The target is large ribosomal subunit protein uL23 from Dehalococcoides mccartyi.

Target sequence: MNLYEVLRRPLISEKNSVHATQNKYAFEIAKGANKRMVKLAVEQAFNVTVEDVNMLHIPGKQKRMGRNLIQTAGLRKAIITLKEGDKITLFEGV

Starting antibody Fv, numbered sequentially along each chain: VH: QVQLVQSGAEVKKPGSSVKVSCKASGGNFRTASINWVRQAPGQGLEWMGGISVLFDMANYAQKFQGRVTITADKSTSTAYMELSSLRSEDTAVYYCARFVQVEKGSKEIKLVWGQGTTVTVSS VL: QSVLTQPPSASGTPGQRVTISCSGSSSKIGGADVNWYQQLPGTAPKLLIYDNNKRASGVPDRFSGSKSGTSASLAISGLQSEDEADYYCAANDDMEMFVVFGGGIKLTVL

Predicted structure:
């Protein structure tokens, strides 16, 4: 797995916004990624030092598709704690 | 050194679309965020949107939501901005821009600009 | 919503000190790092001040930045004719993870 394919998207929510004020960031990660891969991916992509990685699985939801119930795919989430003074800025305007 | 080279000037009719390219060289395109900003004659800078290449994730200013599409092609290190349903007030110089660390390990971050692409909308 | 407000113009004479202001909400200015950009006619904007009060590389000492409450200021001392340009403030919104620009201020050197 290419290191640049490990991080799928940032997860922005009220809970994740609180994590950002505590120097914690949340990302959806690729299937098969482990803590070491996530740490390396974040450090390489954002030139920061990662102090901790917390891995989570968020289960999918049931949805009705015509007459059938299906379960959507879940997602894998990582919560990243950065060294004090390091920050990740995901979008920057001019 | 990071450089951004944009496509050439365009003259368009109202109601048409324009697609401006922004080819990056130097630096690491895979981790870049490419922003699009325009400046109408005599006016200030207006941010239109941007894309995180790493996440393939675009975000748009509310004013342009629905009319602008921003994409990136990793294989050619090129970002694109397409603006549809053009009007005369869309006449402007369109810039792509990227934030770059001044030196490795520095927290000083500067904005590297493309040369600009003039889009003229006239009947 | 407008995020940052700048006066549309300012003026000064050579040798004077001018202060250019930028104001916004507490979430836009009070909680964010403010940058200042200079745009000379016919050119792309150039970074002057980053992180509220730090001069970018190659920027003369006569340019300084400050932030207080919901306001940020760019001061230019020893005003010179080549300082005639448009000046923009910009701030990161940590909660929205975006950078917003002020409308710009045209500085005229009389």
């Amino acid at each position: 797995m290419n290191l640049y394919e490990v991080l799928r998207r940032p997860l922005i929510s009220e809970k994740n916004s609180v994590h950002a004020t505590q120097n914690k960031y949340a990302f959806e990660i690729a299937k098969g990624a482990n803590k070491r891969m996530v740490k390396l991916a974040v450090e390489q992509a954002f030139n920061v030092t990662v102090e901790d990685v917390n891995m989570l699985h968020i289960p999918g939801k049931q949805k009705r598709m015509g007459r059938n119930l299906i379960q959507t795919a879940g997602l894998r989430k990582a919560i990243i704690t950065l060294k004090e003074g390091d920050k990740i800025t995901l979008f920057e305007g001019v | 050194q990071v450089q951004l080279v944009q496509s050439g000037a365009e003259v368009k009719k109202p109601g048409s679309s324009v697609k401006v390219s922004c080819k990056a060289s130097g630096g690491n395109f895979r981790t870049a965020s490419i922003n699009w900003v325009r400046q109408a004659p005599g006016q200030g800078l207006e941010w239109m949107g941007g894309i995180s290449v790493l996440f393939d994730m675009a975000n748009y200013a509310q004013k342009f939501q629905g009319r602008v599409t921003i994409t990136a092609d990793k294989s050619t290190s090129t970002a694109y901005m397409e603006l549809s349903s053009l009007r005369s007030e869309d006449t402007a110089v369109y810039y792509c821009a990227r934030f770059v660390q001044v030196e490795k390990g520095s927290k000083e971050i500067k904005l590297v600009w493309g040369q600009g692409t003039t889009v003229t909308v006239s009947s | 919503q407008s995020v940052l407000t700048q006066p549309p113009s300012a003026s000064g004479t050579p040798g004077q000190r001018v202060t250019i202001s930028c104001s916004g909400s507490s979430s836009k200015i009070g909680g964010a790092d403010v940058n200042w950009y200079q745009q000379l006619p016919g050119t792309a904007p150039k970074l002057l001040i980053y992180d509220n009060n730090k001069r970018a590389s190659g920027v003369p000492d006569r340019f300084s930045g400050s932030k207080s409450g919901t306001s940020a200021s760019l001061a230019i001392s020893g005003l010179q004719s080549e300082d005639e340009a448009d000046y923009y403030c910009a701030a990161n919104d940590d909660m929205e993870m975006f950078v917003v620009f002020g409308g710009g201020i045209k500085l005229t050197v009389l």

All structures and outcomes here are computed predictions, not measurements, and real binding may differ.

## Mutant 1: heavy-chain T31V

Heavy-chain T31, in CDR-H1, rests against target Y4 and A45. Which way does predicted binding move with T31V?

Upward, and this mutant becomes the running best. Valine keeps both contacts, and heavy-chain K107 now meets target D86. Valine resembles threonine in shape but has a methyl in place of the hydroxyl, which probably suits this nonpolar patch.

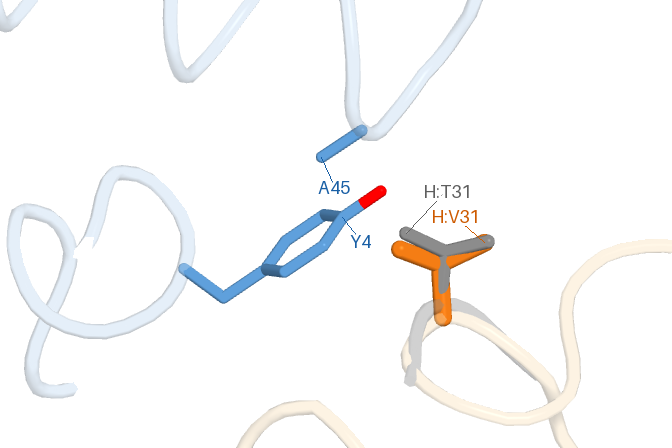
Heavy-chain T31V beside target Y4 and A45, with the old side chain gray, the new one orange and target residues blue. Here and below, any dashes link polar atoms that lie close in one sampled model; some don't hold up in repeat predictions, and the text doesn't count them.

## Mutant 2: heavy-chain S52V

Heavy-chain S52, in CDR-H2, lies against target F91. Is modelled binding gained or reduced with S52V?

Greatly reduced, so serine stays. The antibody can no longer be placed reliably on the target. One possible reason is that a branched side chain needs more room than this spot offers.

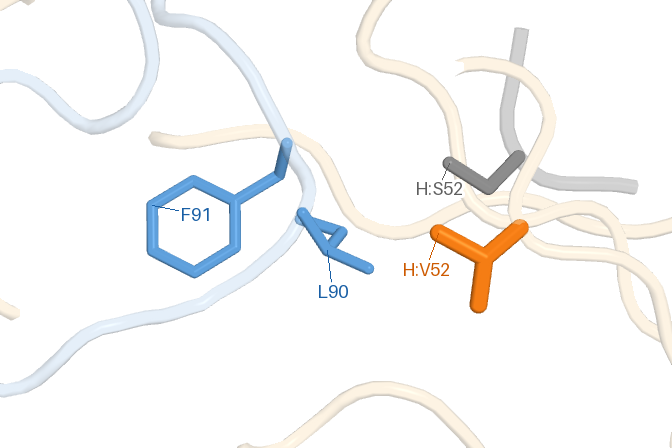
Heavy-chain S52V with target L90 and F91.

## Mutant 3: heavy-chain F55M

Heavy-chain F55, in CDR-H2, nestles among target L7, R8, R9, P10, F27, F46 and L90. What binding outcome is expected for F55M?

Binding is likely much weaker than in the running best, and no dependable bound arrangement emerges. Methionine is hydrophobic, but its flexible chain probably cannot fill this pocket as a flat ring does.

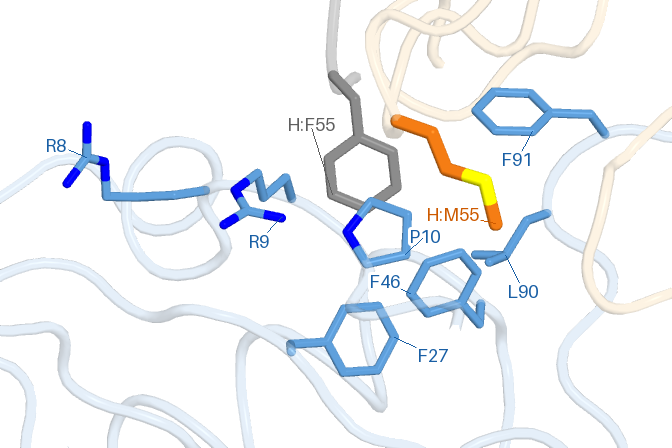
Heavy-chain F55M laid onto the earlier pose, with target residues including P10, F27 and F46.

## Mutant 4: heavy-chain V31M

Heavy-chain V31 contacts target Y4 and A45. Should V31M be expected to bind worse than the running best?

Yes, far worse in the prediction, so valine is kept. The mutant's position on the target is uncertain. Threonine and valine both fit here, which suggests that methionine is too long.

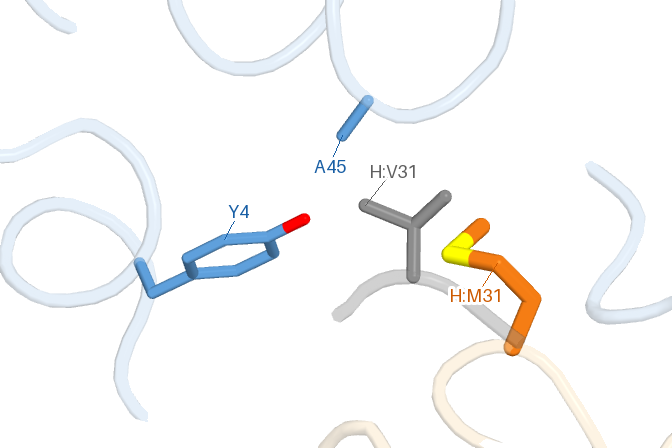
Heavy-chain V31M with target Y4 and A45.

## Mutant 5: heavy-chain R30K

Heavy-chain R30, in CDR-H1, leans on target Y4. Does R30K lose or gain predicted affinity?

It loses predicted affinity and is set aside. Lysine keeps the positive charge but only grazes Y4. Arginine's broad, flat tip may be what matters against the tyrosine.

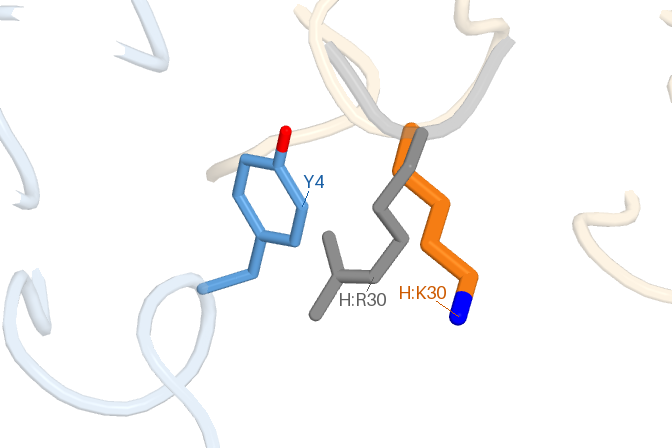
Heavy-chain R30K with target Y4.

## Mutant 6: heavy-chain I109H

Heavy-chain I109, in CDR-H3, just brushes target T89. Is I109H predicted to disrupt association?

No, modelled association is about the same, and the running best stands. Histidine finds no lasting partner, although heavy-chain N59 picks up a contact with target F91. Neither isoleucine nor histidine seems to contribute much here.

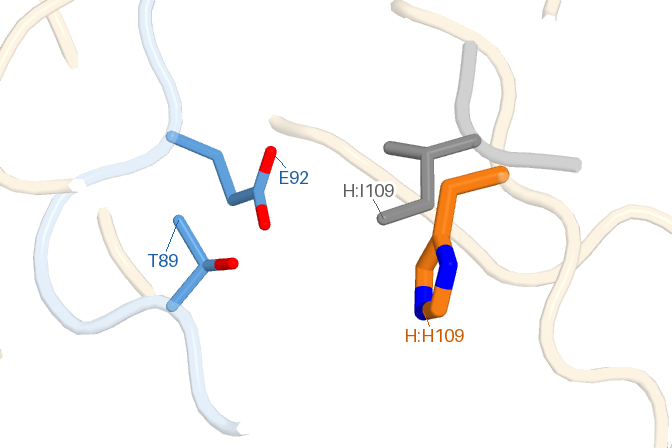
Heavy-chain I109H with target T89 and E92.

## Mutant 7: heavy-chain S52E

Heavy-chain S52 sits against target F91. In which direction does computed binding move with S52E?

Sharply downward, leaving no trustworthy model of the complex. Glutamate would bring bulk and charge next to a nonpolar ring. Since uncharged valine also fares badly, the likely need is for serine's small size or its hydroxyl.

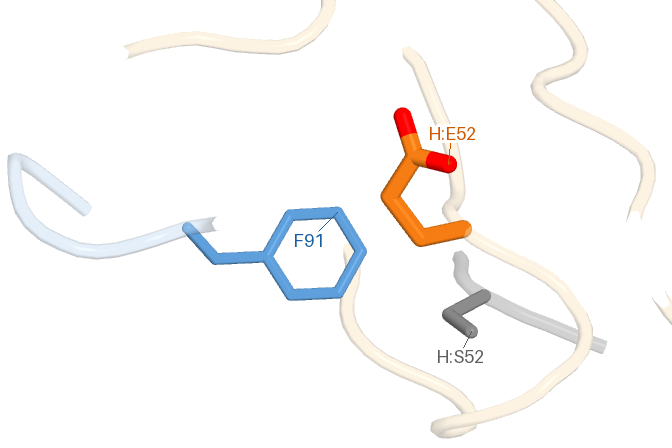
Heavy-chain S52E with target F91.

## Mutant 8: heavy-chain F55E

Heavy-chain F55 fills the pocket that includes target P10, F27 and F46, with R8 and R9 alongside. Is predicted binding gained or reduced with F55E?

Heavily reduced, and the antibody's placement becomes unreliable. The nearby arginines might seem to invite a negative charge, but they probably cannot make up for losing the ring and burying a carboxylate among hydrophobic residues.

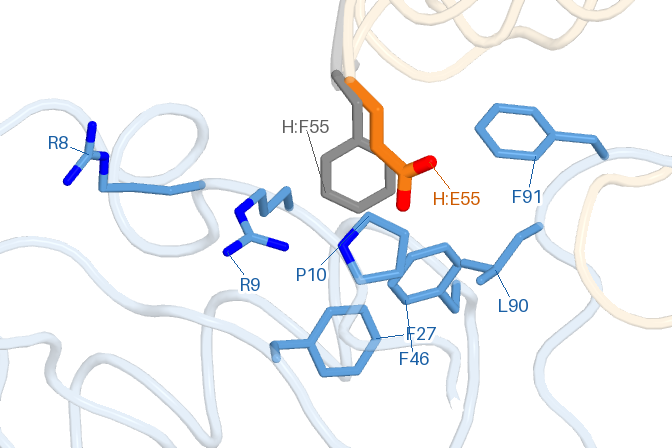
Heavy-chain F55E laid onto the earlier pose, with target residues including R8, R9, F27 and F46.

## Mutant 9: heavy-chain F55W

F55W puts a larger aromatic where heavy-chain F55 meets target P10, F27, F46 and their neighbours. How is its binding expected to compare with the running best?

It is likely to be severely impaired, and the prediction settles on no convincing complex. Aromatic character alone appears insufficient, perhaps because tryptophan's double ring overfills the pocket.

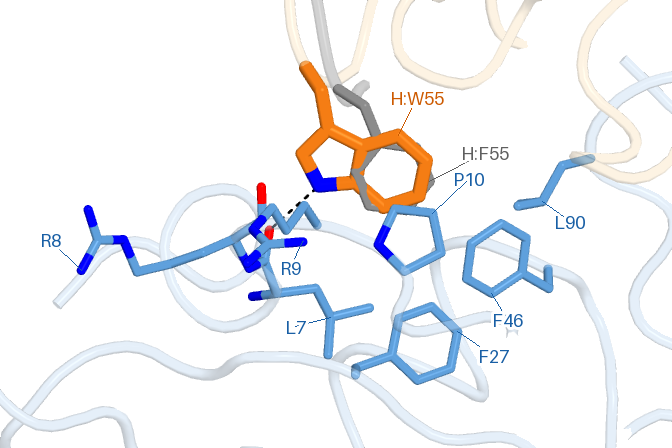
Heavy-chain F55W with target residues including L7, P10, F27 and F46.

## Mutant 10: light-chain E96N

Light-chain E96, in CDR-L3, makes only glancing contact with target I12. Is E96N predicted to bind worse than the running best?

No, about the same, and it is not carried forward. The antibody shifts, asparagine brushes target T89, and heavy-chain K107 leaves target D86. With either residue so lightly engaged, this position probably matters little.

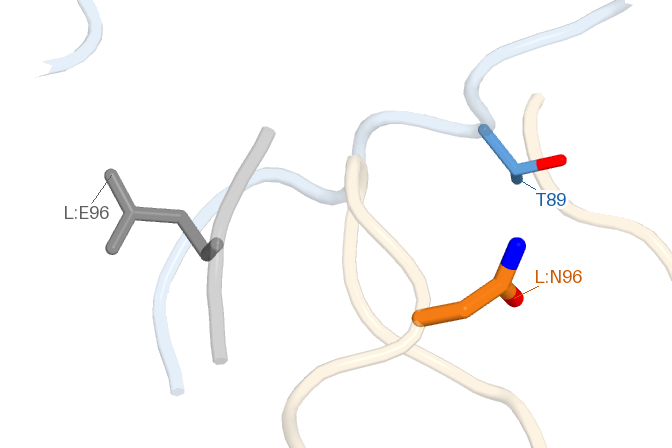
Light-chain E96N with target T89, the earlier binder laid onto the new pose.

## Mutant 11: heavy-chain N35Q

Heavy-chain N35, in CDR-H1, lightly touches target E92. Does modelled affinity fall or rise with N35Q?

It falls, so asparagine stays. The antibody moves on the target, and glutamine holds no consistent contact. Its extra methylene may push the same amide group out of a space that fits asparagine.

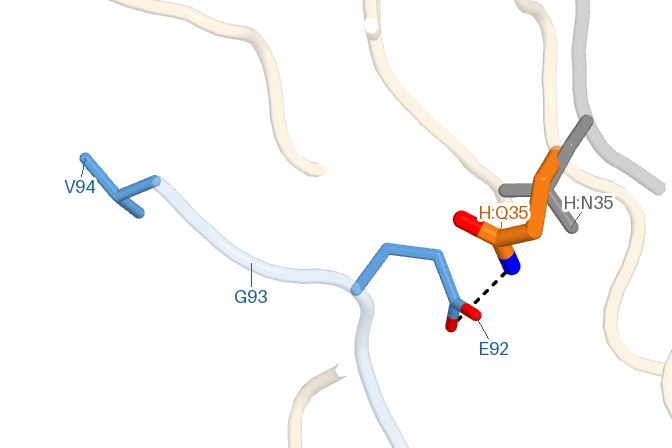
Heavy-chain N35Q with target E92, G93 and V94.

## Mutant 12: light-chain F98S

In the running best, light-chain F98 of CDR-L3 only skims target F91 and E92. Is F98S expected to disrupt association?

No, predicted association is strongly promoted, and this becomes the running best. Serine itself hardly reaches F91, but the antibody resettles. Heavy-chain S33 now lies against target F91, while heavy-chain N35 hydrogen-bonds to the backbone of target G93 and contacts V94. Heavy-chain K107 loses target D86. The bulky ring may have been keeping the target's C-terminal tail from seating against the heavy chain.

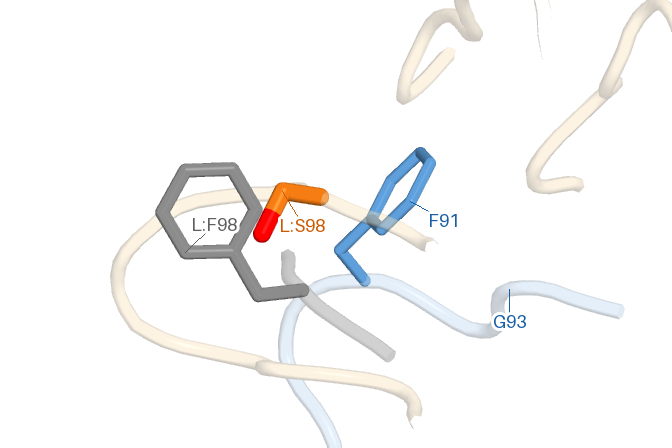
Light-chain F98S with target F91 and G93.

## Mutant 13: light-chain M97L

Light-chain M97, in CDR-L3, now presses against target F91. Which way does expected binding move with M97L?

Steeply downward, so methionine is retained. The modelled complex is too uncertain to show new contacts. Leucine is similarly hydrophobic, but its shorter, branched shape may not follow the ring as flexible methionine can.

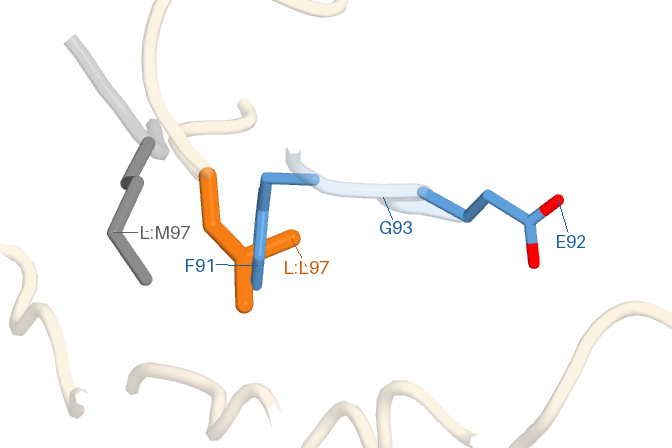
Light-chain M97L laid onto the earlier pose, with target F91, E92 and G93.

## Mutant 14: heavy-chain F99P

Heavy-chain F99, in CDR-H3, lies along target E92, G93 and V94. Is computed binding gained or reduced with F99P?

Neither; it is roughly unchanged, and phenylalanine stays. Proline keeps only the E92 contact. Heavy-chain N35 moves its hydrogen bond from the backbone of target G93 to that of V94, which heavy-chain L111 now also touches. Light-chain D94 loses its contact with target L90 and its hydrogen bond to the F91 backbone. These gains and losses plausibly cancel.

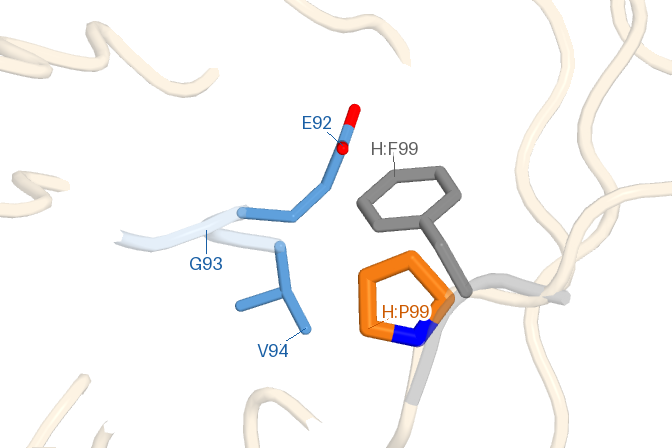
Heavy-chain F99P with target E92, G93 and V94.

## Mutant 15: light-chain A90W

Light-chain A90, in CDR-L3, is just within reach of target V94. What is the expected effect of A90W on binding?

Binding is likely impaired relative to the running best. Tryptophan makes no stable target contact, and the antibody shifts. Heavy-chain N59 gains target F91 as heavy-chain S33 loses it, and heavy-chain N35 lets go of target G93 and V94. The large ring probably crowds the space the tail occupies.

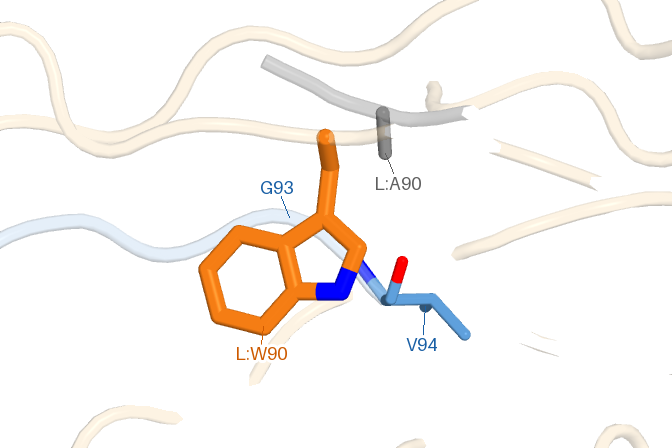
Light-chain A90W with target G93 and V94, the earlier binder laid onto the new pose.

## Mutant 16: heavy-chain R30S

Heavy-chain R30 now both rests on target Y4 and hydrogen-bonds to its backbone. Should R30S be expected to bind worse than the running best?

Yes, it is predicted to bind worse. Serine scarcely touches Y4, although heavy-chain N28 now leans on that residue and light-chain M95 meets target I12. As with lysine, the likely cost is the loss of arginine's reach and flat guanidinium group.

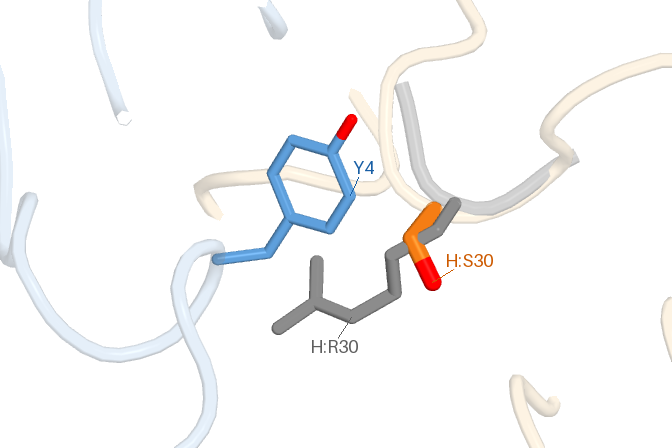
Heavy-chain R30S with target Y4.

## Mutant 17: heavy-chain I109K

Heavy-chain I109 has no persistent target contact in the running best. Does I109K lose or gain predicted affinity?

It gains predicted affinity and becomes the running best. Lysine lies against target E92 and forms a salt bridge with it. Its length and positive charge probably supply what isoleucine and the mostly neutral histidine lack, though histidine was tried before light-chain F98S moved the antibody.

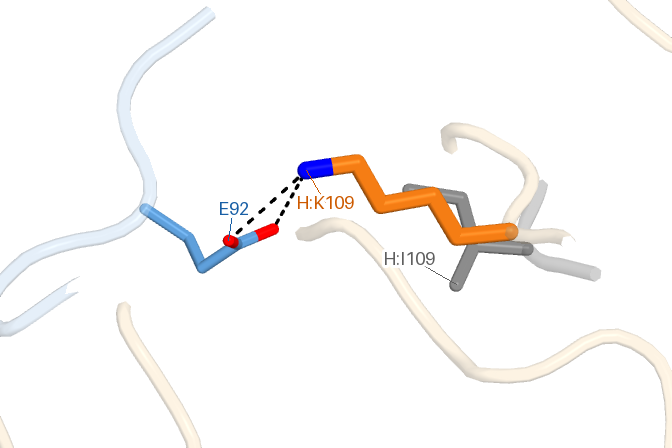
Heavy-chain I109K with target E92.

## Mutant 18: heavy-chain F55V

Heavy-chain F55 is surrounded by target L7, R8, R9, P10, F27 and F46. Is F55V predicted to disrupt association?

Yes, severely, so phenylalanine remains. Valine contacts only target L90, whose backbone gains hydrogen bonds from heavy-chain S33 and S52. Heavy-chain R30 and V31 no longer rest on target Y4, and heavy-chain N28 trades its hydrogen bond to Y4 for simple contact. Valine seems too small for the pocket, and the effect appears to spread to CDR-H1.

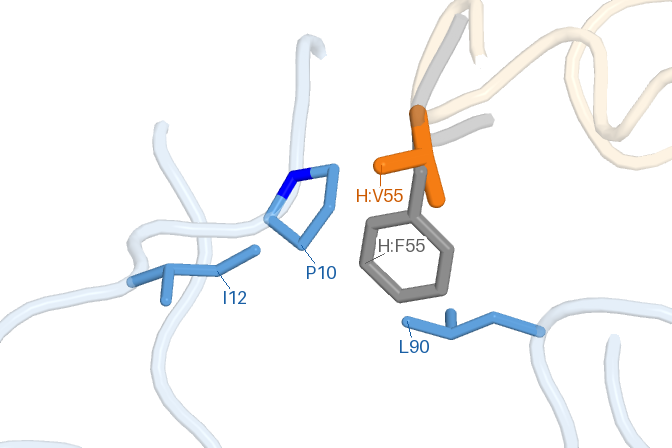
Heavy-chain F55V with target P10, I12 and L90, the earlier binder laid onto the new pose.

## The best design and what the predictions favor

The best design in the series combines heavy-chain T31V/I109K with light-chain F98S. It is predicted to bind far better than the start, and its interface is modelled with confidence.

Final sequence: VH: QVQLVQSGAEVKKPGSSVKVSCKASGGNFRVASINWVRQAPGQGLEWMGGISVLFDMANYAQKFQGRVTITADKSTSTAYMELSSLRSEDTAVYYCARFVQVEKGSKEKKLVWGQGTTVTVSS VL: QSVLTQPPSASGTPGQRVTISCSGSSSKIGGADVNWYQQLPGTAPKLLIYDNNKRASGVPDRFSGSKSGTSASLAISGLQSEDEADYYCAANDDMEMSVVFGGGIKLTVL

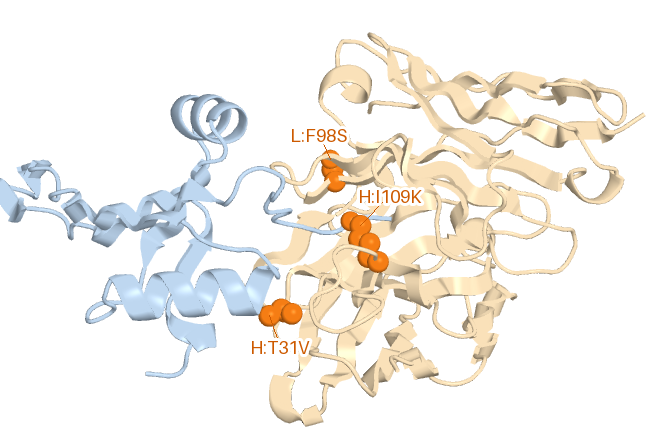
The whole final complex, with the target pale blue, the binder pale orange and the side chains that differ from the start as orange spheres.

The predictions favor phenylalanine at heavy-chain 55, filling the pocket formed by target L7 to P10, F27 and F46. Flexible, charged, larger and smaller replacements all fare far worse. Beside that pocket, target Y4 is best served by arginine at heavy-chain 30 and a compact, nonpolar valine at heavy-chain 31, with heavy-chain N28 and L54 also in contact.

They also favor room for the target's tail, F91 to V94, to settle between the antibody chains. That means small residues at light-chain 98 and 90, serine at heavy-chain 52, asparagine at heavy-chain 35 to hydrogen-bond to the tail's backbone, and methionine at light-chain 97 against target F91. Lysine at heavy-chain 109 gives target E92 a charged partner. Light-chain 96 and heavy-chain 99 each tolerate the one replacement tried.

The changes to avoid, on these predictions, are added bulk around the tail, a long side chain at heavy-chain 31 and loss of the phenyl ring at heavy-chain 55. Similar chemistry is no guarantee of a similar fit: heavy-chain R30K, heavy-chain N35Q and light-chain M97L all look conservative, yet each lowers predicted binding.